Student: The target is a bacterial BON domain-containing protein, possibly just one domain of it, with this sequence: MFNGHRPDHPLNHPPVYQIRVRGHLDRQWADWFEVSSITLEEDGNTLLTGAVVDQAALYGILKKIRDLGMPLLSINIVDRDS

The starting binder is a nanobody of 121 residues: EVQLVESGGRLVRTGGSLRLSCAASGRLSSGQVVGWFRQAPGKEREVVAAILLSGGLTWHADFVKGRFTISRDNAKNTVYLQMNSLKPEDTAVYYCAASTSDRRRPIWVYWGQGTQVTVSS

Structure prediction before any mutation:
């Protein structure tokens, strides 16, 4: 916050998160997870992508991943050049 | 509300096949998830596979990919785990579990008593 950067977080649309898990999850699970899309990567990992309106929504997705026993590999925000 | 009874566990040789059944004695709704778990001696219980009853969408843990398949029979209110190419490391008690239809609760609310699978060398 104190590095001269503007701490401006109110966007016109929520940030997009990419959440990577180990294992194959069919793309039709997207509605269950409340994410925009699910992509199977060549290495056998699954990428969940979605706009997340607040942290409660993010933790809701993560809780489902944990409860299904899916190893969480990474969480990244994709908000620069969309 | 829902009781789950697993069956089909037995002794099999390495490389063999086995099908486990999970019969529900209560109504399972389309919004629910049913899963298979296993617990080997001295290890933590782990998710093997899951199925979303609406649409029959499935998920399988990486360590069983290509060997195990979860499926269901809508008419019999039963979920199956087909296990192929069995290895001694698959030896465990296998449990069936199910969610409620309330998406705010923890997923795995209902649990069966387990069925033993033993894979001999």
């Amino acid at each position: 916050m104190f590095n001269g950067h503007r701490p401006d977080h109110p966007l016109n649309h929520p940030p997009v998160y990419q959440i990577r898990v180990r294992g194959h999850l069919d793309r039709q699970w997207a509605d269950w997870f409340e994410v925009s899309s699910i992509t199977l990567e060549e290495d056998g990992n699954t990428l969940l992508t979605g706009a997340v309106v607040d942290q409660a929504a993010l933790y809701g997705i993560l809780k489902k991943i944990r409860d299904l026993g899916m190893p969480l590999l990474s969480i990244n925000i994709v908000d620069r050049d969309s | 509300e829902v009781q789950l009874v697993e069956s089909g566990g037995r002794l099999v040789r390495t490389g063999g096949s086995l099908r486990l059944s999970c019969a529900a004695s209560g109504r399972l709704s389309s919004g629910q998830v049913v899963g298979w778990f296993r617990q080997a001696p001295g290890k933590e219980r782990e998710v093997v596979a899951a199925i979303l009853l609406s649409g029959g969408l499935t998920w399988h843990a990486d360590f069983v990919k290509g060997r195990f398949t979860i499926s269901r029979d809508n008419a019999k209110n039963t979920v199956y785990l087909q296990m192929n190419s069995l290895k001694p490391e698959d030896t465990a008690v296998y449990y069936c579990a199910a969610s409620t239809s309330d998406r705010r609760r923890p997923i795995w609310v209902y649990w069966g008593q387990g069925t033993q699978v033993t894979v001999s060398s």

What does the site look like?

Tutor: On the target, a helical stretch carries Q28, W29, D31 and W32, flanked by loop residues G23 to D26 and E34. Another carries K63, K64, D67 and L68 and leads into G69 and M70, so the site mixes hydrophobic and charged side chains. Numbering runs sequentially along each chain, without an antibody scheme. All structures and binding changes here are computed predictions, not laboratory measurements.

Student: With the starting design as the current lead, what does P106I in the binder's CDR3 do?

Tutor: Its predicted effect is neutral. Proline only grazes target K63 and D67, whereas isoleucine rests against W32, D67 and L68. The closer contact brings no clear benefit, so P106 stays.

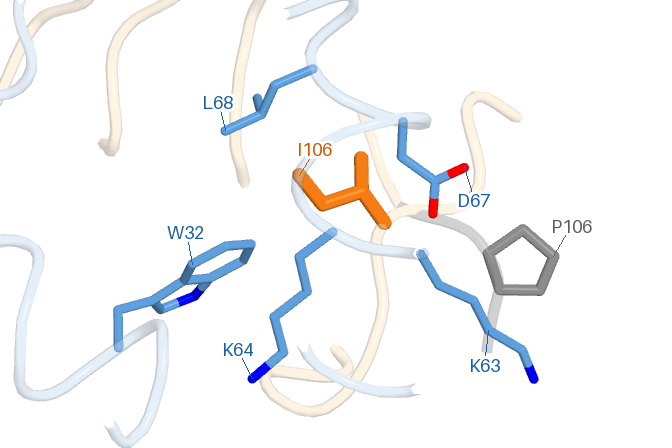
P106I beside target W32, D67 and L68, with the old side chain gray, the new one orange and target residues blue. Dashes in these pictures mark polar contacts in a single prediction; only those that persist from model to model count as bonds in the text.

Student: And I107Y, next door?

Tutor: The predicted effect is negative. Isoleucine lies against target D67, but with tyrosine the binder cannot be placed reliably. The aromatic ring may be too bulky for this spot.

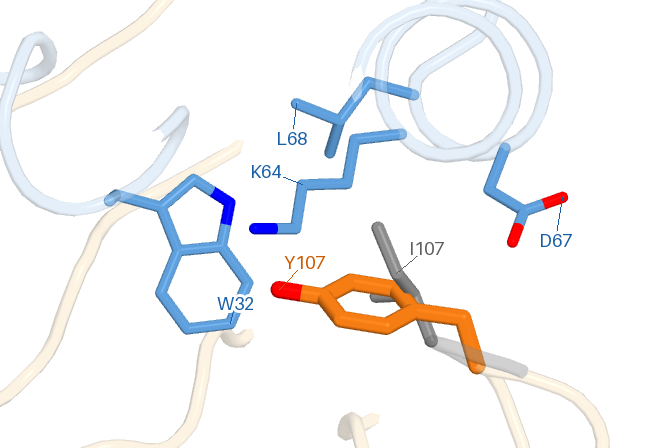
I107Y laid onto the earlier design's pose, near target W32, K64, D67 and L68.

Student: What about L52F in CDR2?

Tutor: That substitution has a negative predicted effect. Leucine sits against target W29 and W32, and the phenylalanine design has no trustworthy arrangement. Both side chains are hydrophobic, which suggests that shape matters here: a rigid ring may fit the tryptophans less well than a branched aliphatic chain.

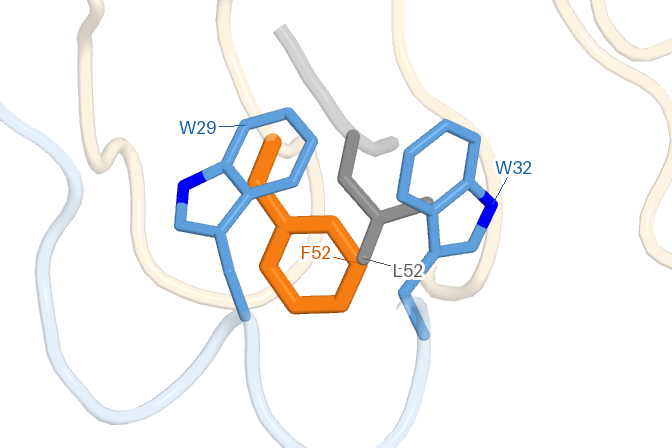
L52F with target W29 and W32.

Student: How does I107T fare?

Tutor: It comes out neutral in the prediction. Threonine keeps isoleucine's contact with target D67, hydrogen bonds to it and also touches W32. Meanwhile, binder W108 loses its hydrogen bond to the D67 backbone. The gain and loss may cancel, and the current lead is unchanged.

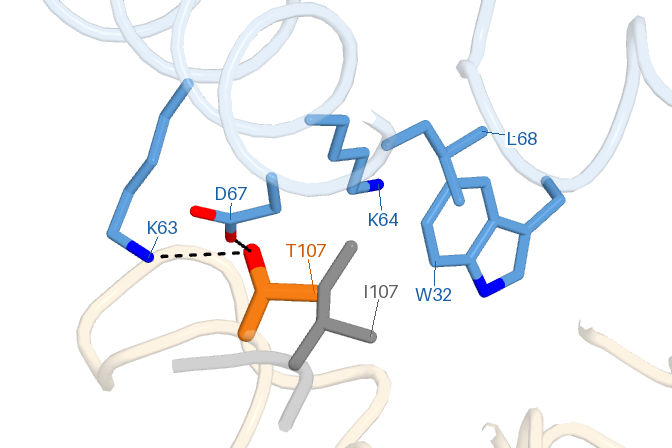
I107T among target W32, K63, K64, D67 and L68.

Student: What happens with W59S in CDR2?

Tutor: The predicted effect is about nil. Tryptophan leans on target L25 and M70, while serine only skims H24, L25 and L68. Since so large a ring can go at no clear cost, it probably contributes little in this design. With nothing gained, W59 stays.

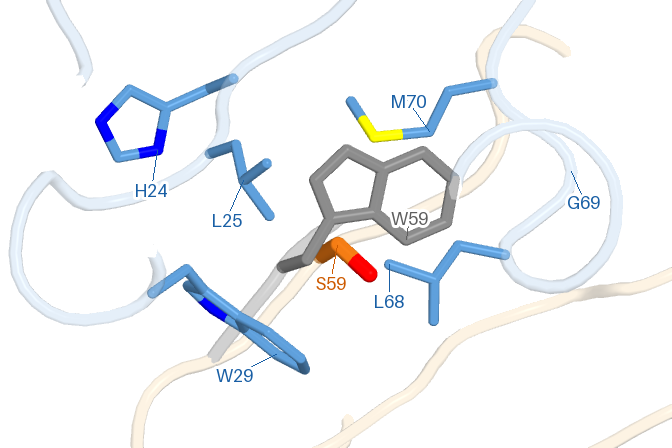
W59S near target H24, L25, L68 and M70.

Student: And R105N in CDR3?

Tutor: The predicted effect is strongly positive. Arginine has no stable contact with the target, whereas asparagine settles against K63. Elsewhere, binder W59 now also reaches target G23 and H24 and hydrogen bonds to the L68 backbone. Removing a positive charge near target K63 and K64 plausibly eases repulsion and lets the whole binder seat more closely. This design becomes the current lead.

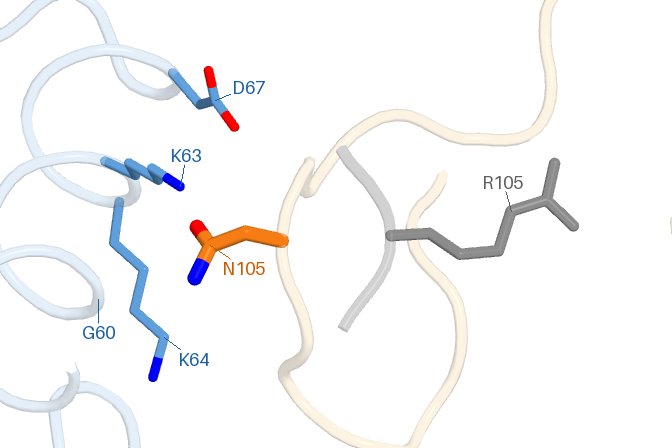
R105N with target G60, K63, K64 and D67.

Student: With R105N carried forward, what does I107N do?

Tutor: It has a large negative predicted effect. In the current lead, I107 touches target W32, K64, D67 and L68, and its backbone hydrogen bonds to D67. With asparagine, no dependable complex emerges. Threonine is polar too, yet tolerated in the starting design, so the beta-branched shape it shares with isoleucine may matter, though the backgrounds differ.

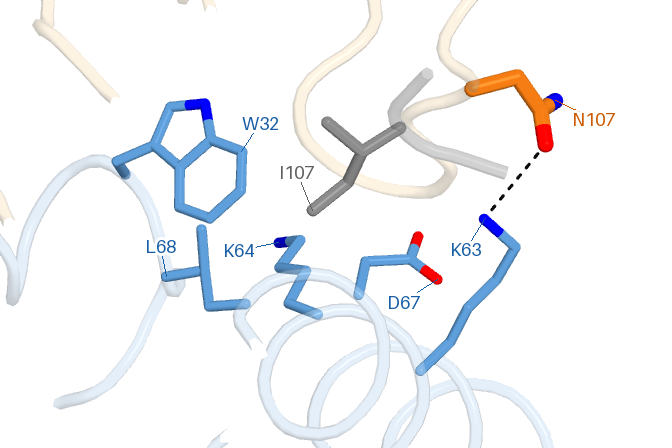
I107N beside target W32, K64, D67 and L68.

Student: How does P106I behave in this background?

Tutor: Here its predicted effect is strongly negative. Proline only brushes target D67, yet isoleucine leaves the binder's placement uncertain. Proline restricts the backbone, so it may hold a CDR3 shape that matters once N105 is present. A substitution that is neutral in one design can be costly in another.

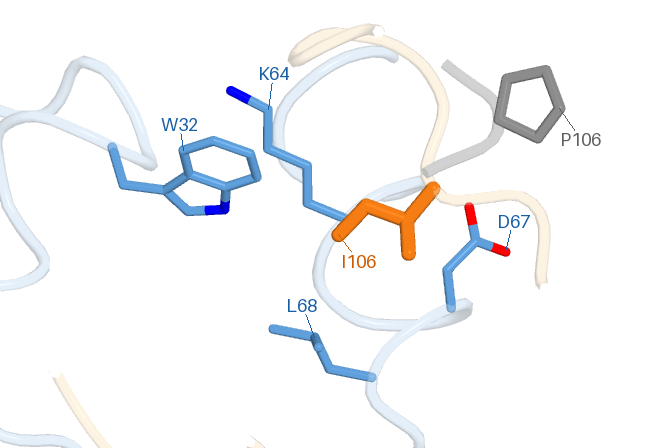
P106I with target W32, K64, D67 and L68.

Student: What about L57R in CDR2?

Tutor: The prediction shows a large negative effect. Leucine rests on target Q28 and W29, and the arginine design finds no reliable position. A long, charged side chain is probably a poor replacement for a compact nonpolar one beside the tryptophan ring.

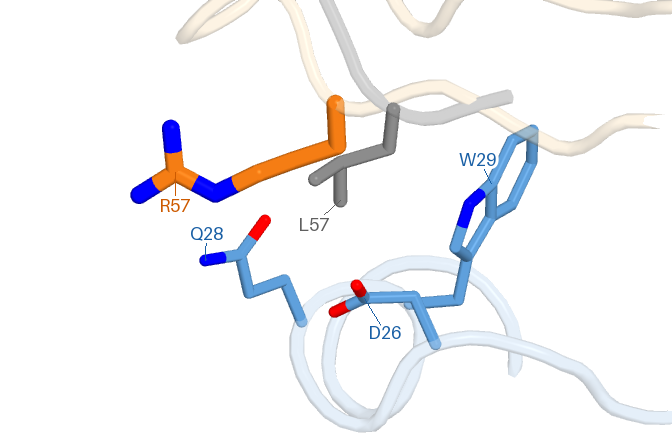
L57R near target D26, Q28 and W29.

Student: And R104Y in CDR3?

Tutor: Its predicted effect is strongly negative. R104 makes no persistent contact with the target, and the tyrosine design is too uncertain to inspect, so the contacts do not explain this result. Replacing a CDR3 arginine is evidently no general recipe.

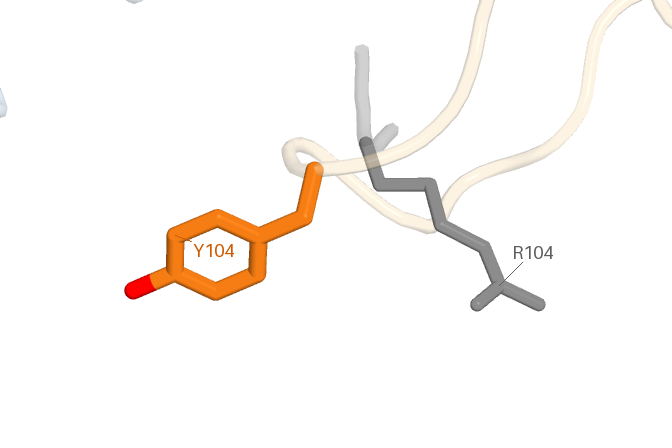
R104Y laid onto the earlier design's pose, with no target residue close enough to be drawn.

Student: What does W59Q give?

Tutor: A negative predicted effect. Tryptophan spans target G23, H24, L25 and M70 and hydrogen bonds to the L68 backbone. Glutamine instead bonds to the H24 backbone and touches L25 and W29, while binder I107 loses contact with target L68. The ring has a broader role since R105N, which may be why replacing it costs something now, although serine is tolerated in the starting design.

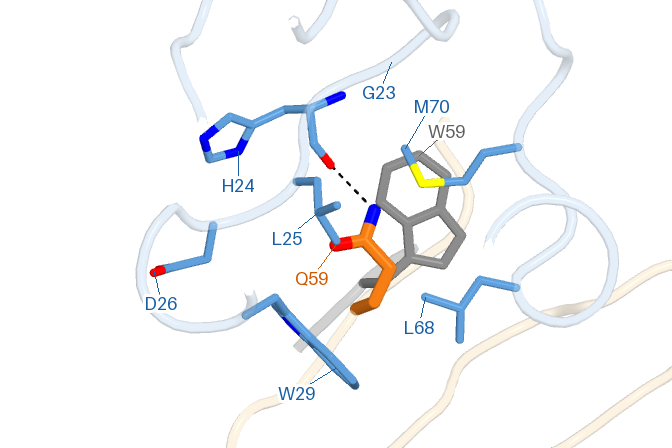
W59Q among target G23, H24, L25, W29, L68 and M70.

Student: How about I107W?

Tutor: The effect is predicted to be strongly negative. Isoleucine nestles among target W32, K64, D67 and L68, while the tryptophan design cannot be positioned with confidence. Together with the tyrosine result, this suggests there is too little room for an aromatic ring.

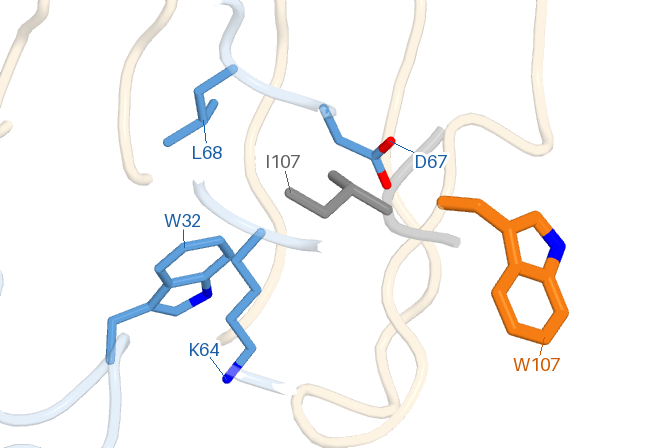
I107W laid onto the earlier design's pose, beside target W32, K64, D67 and L68.

Student: And P106Y?

Tutor: This design shows a large negative predicted effect. Proline's light touch on target D67 gives way to an ill-defined complex. With so little direct contact to lose, a change in loop shape is a plausible cause, as with isoleucine in this background.

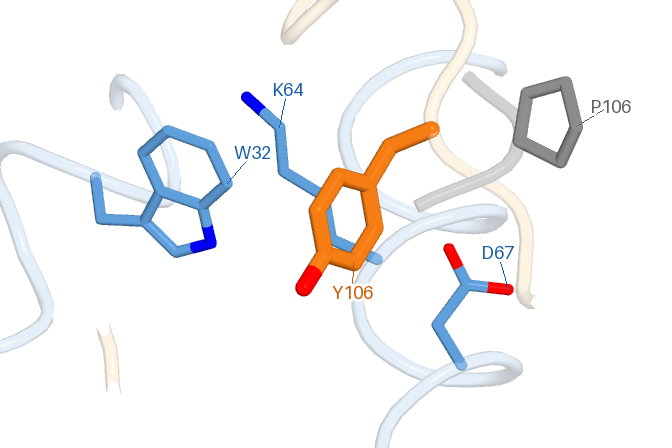
P106Y near target W32, K64 and D67.

Student: What does G31P do in CDR1?

Tutor: The predicted effect is strongly negative. Binder G31 makes only glancing contact with target W32, and the proline design has no convincing placement. Glycine can adopt backbone angles that proline cannot, so the substitution may distort CDR1, where nearby V33 meets target W29 and W32.

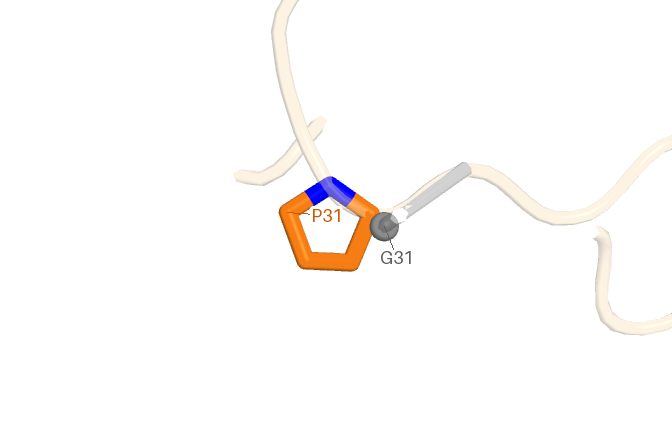
G31P laid onto the earlier design's pose, with no target residue near enough to be drawn.

Student: What about R103S in CDR3?

Tutor: A strongly negative effect is predicted. Arginine hydrogen bonds to the backbone of target D31, lies along W32 and forms a salt bridge with E34. The serine design yields no reliable structure of the complex. Short and uncharged, serine presumably cannot reproduce those interactions.

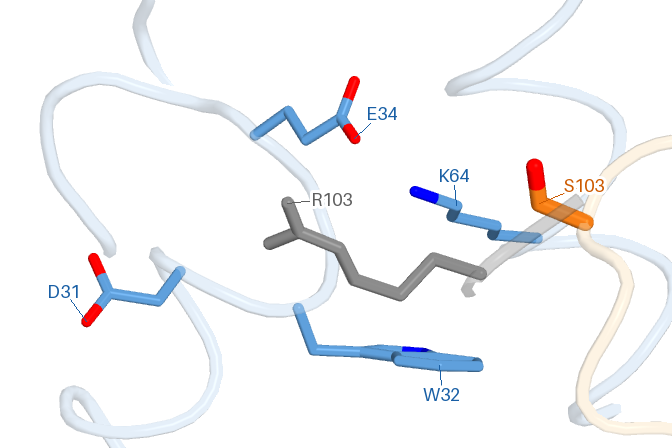
R103S with target D31, W32, E34 and K64.

Student: And W108H, further along that loop?

Tutor: The predicted effect is negative, and large. Tryptophan covers target D67 and L68 and hydrogen bonds to the D67 backbone, whereas histidine leaves the binding arrangement in doubt. Histidine can also donate a hydrogen bond, but its smaller ring probably lacks the reach and nonpolar surface needed here.

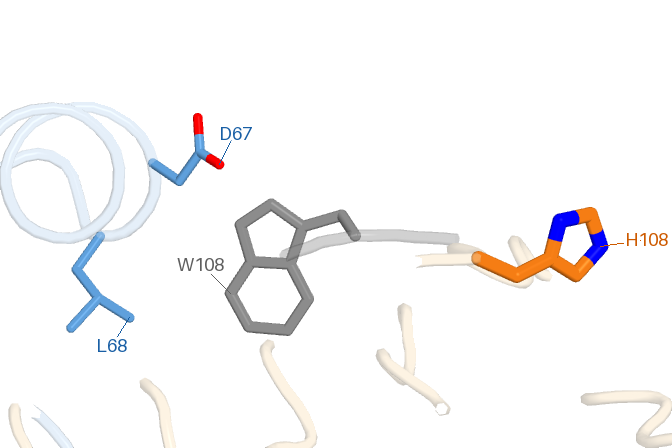
W108H laid onto the earlier design's pose, next to target D67 and L68.

Student: How does L57P fare in CDR2?

Tutor: Its predicted effect is positive. Proline keeps leucine's contacts with target Q28 and W29 and adds D26. Unlike arginine, it is compact and nonpolar, and its ring may also steady the loop in a suitable shape. This design, carrying L57P/R105N, becomes the current lead.

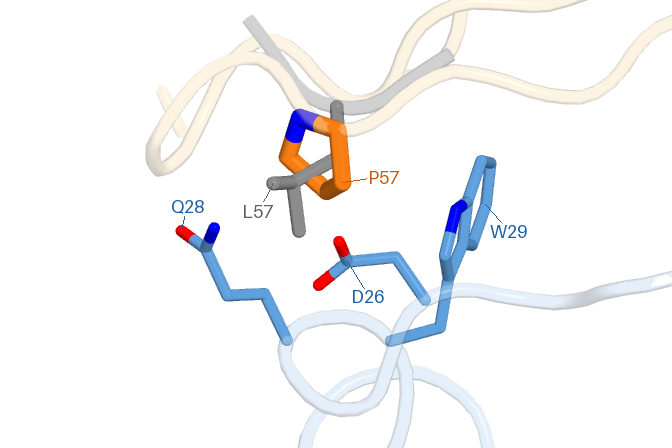
L57P beside target D26, Q28 and W29.

Student: What does P106I do on top of L57P/R105N?

Tutor: It has a strongly negative predicted effect. Where proline just grazes target D67, isoleucine contacts W32, D67 and L68, and its backbone hydrogen bonds to D67. Binder T58 also gains hydrogen bonds to target D26. However, binder P57 loses target D26, W59 loses its bond to the L68 backbone, and I107 loses W32. The binder seems to shift, trading established interactions for less useful ones, so new contacts alone do not make a better design. P106 stays.

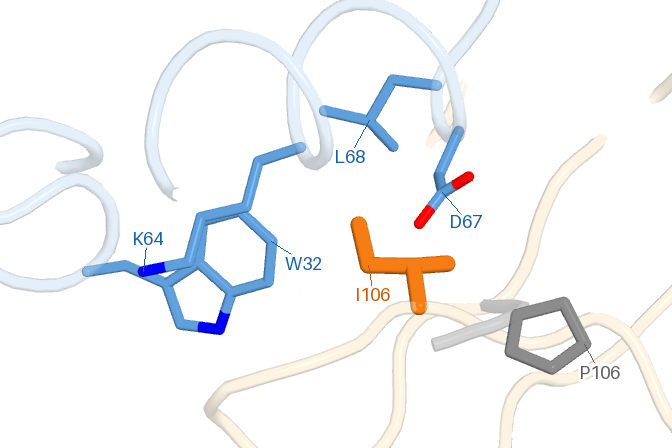
P106I with the old binder laid onto the new pose, near target W32, K64, D67 and L68.

Student: Which design is best overall?

Tutor: L57P/R105N. Its predicted effect relative to the start is strongly positive, though the modelled interface is only moderately confident. Its sequence is: EVQLVESGGRLVRTGGSLRLSCAASGRLSSGQVVGWFRQAPGKEREVVAAILLSGGPTWHADFVKGRFTISRDNAKNTVYLQMNSLKPEDTAVYYCAASTSDRRNPIWVYWGQGTQVTVSS

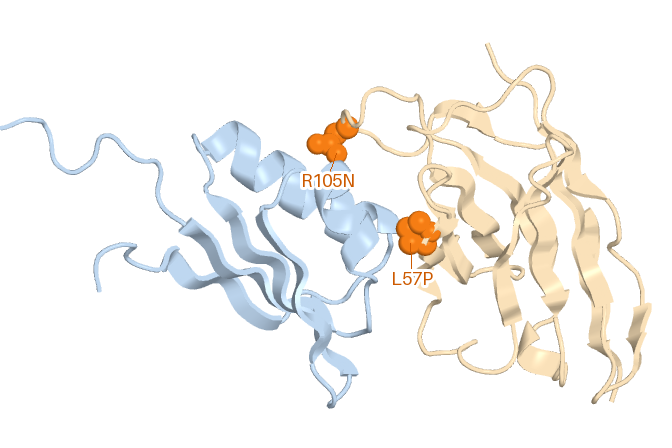
The whole final complex, with the target pale blue, the binder pale orange and the L57P/R105N side chains as orange spheres.

Student: So what does this target want from a binder?

Tutor: The predictions favor compact nonpolar side chains around target W29 and W32: binder V33 and L52 meet both, and P57 covers D26, Q28 and W29, while the T58 backbone hydrogen bonds to W29. Around target D67 and L68, they favor a beta-branched residue at binder position 107 and tryptophans at 59 and 108, which combine broad contact with hydrogen bonds to the target's backbone. Framework V47 adds contact with target L68 and G69, although it, V33 and T58 are untested by substitution.

In CDR3, they favor a long arginine at 103, reaching target D31 and W32, though its salt bridge to E34 is absent from the final model. At 105, beside target K63, they prefer neutral asparagine to arginine.

They argue against phenylalanine at binder position 52, arginine at 57, aromatic rings or asparagine at 107, and smaller side chains at 103, 108 or, once N105 is present, 59. They also favor keeping binder G31, R104 and P106, which hardly meet the target but may shape the loops that do.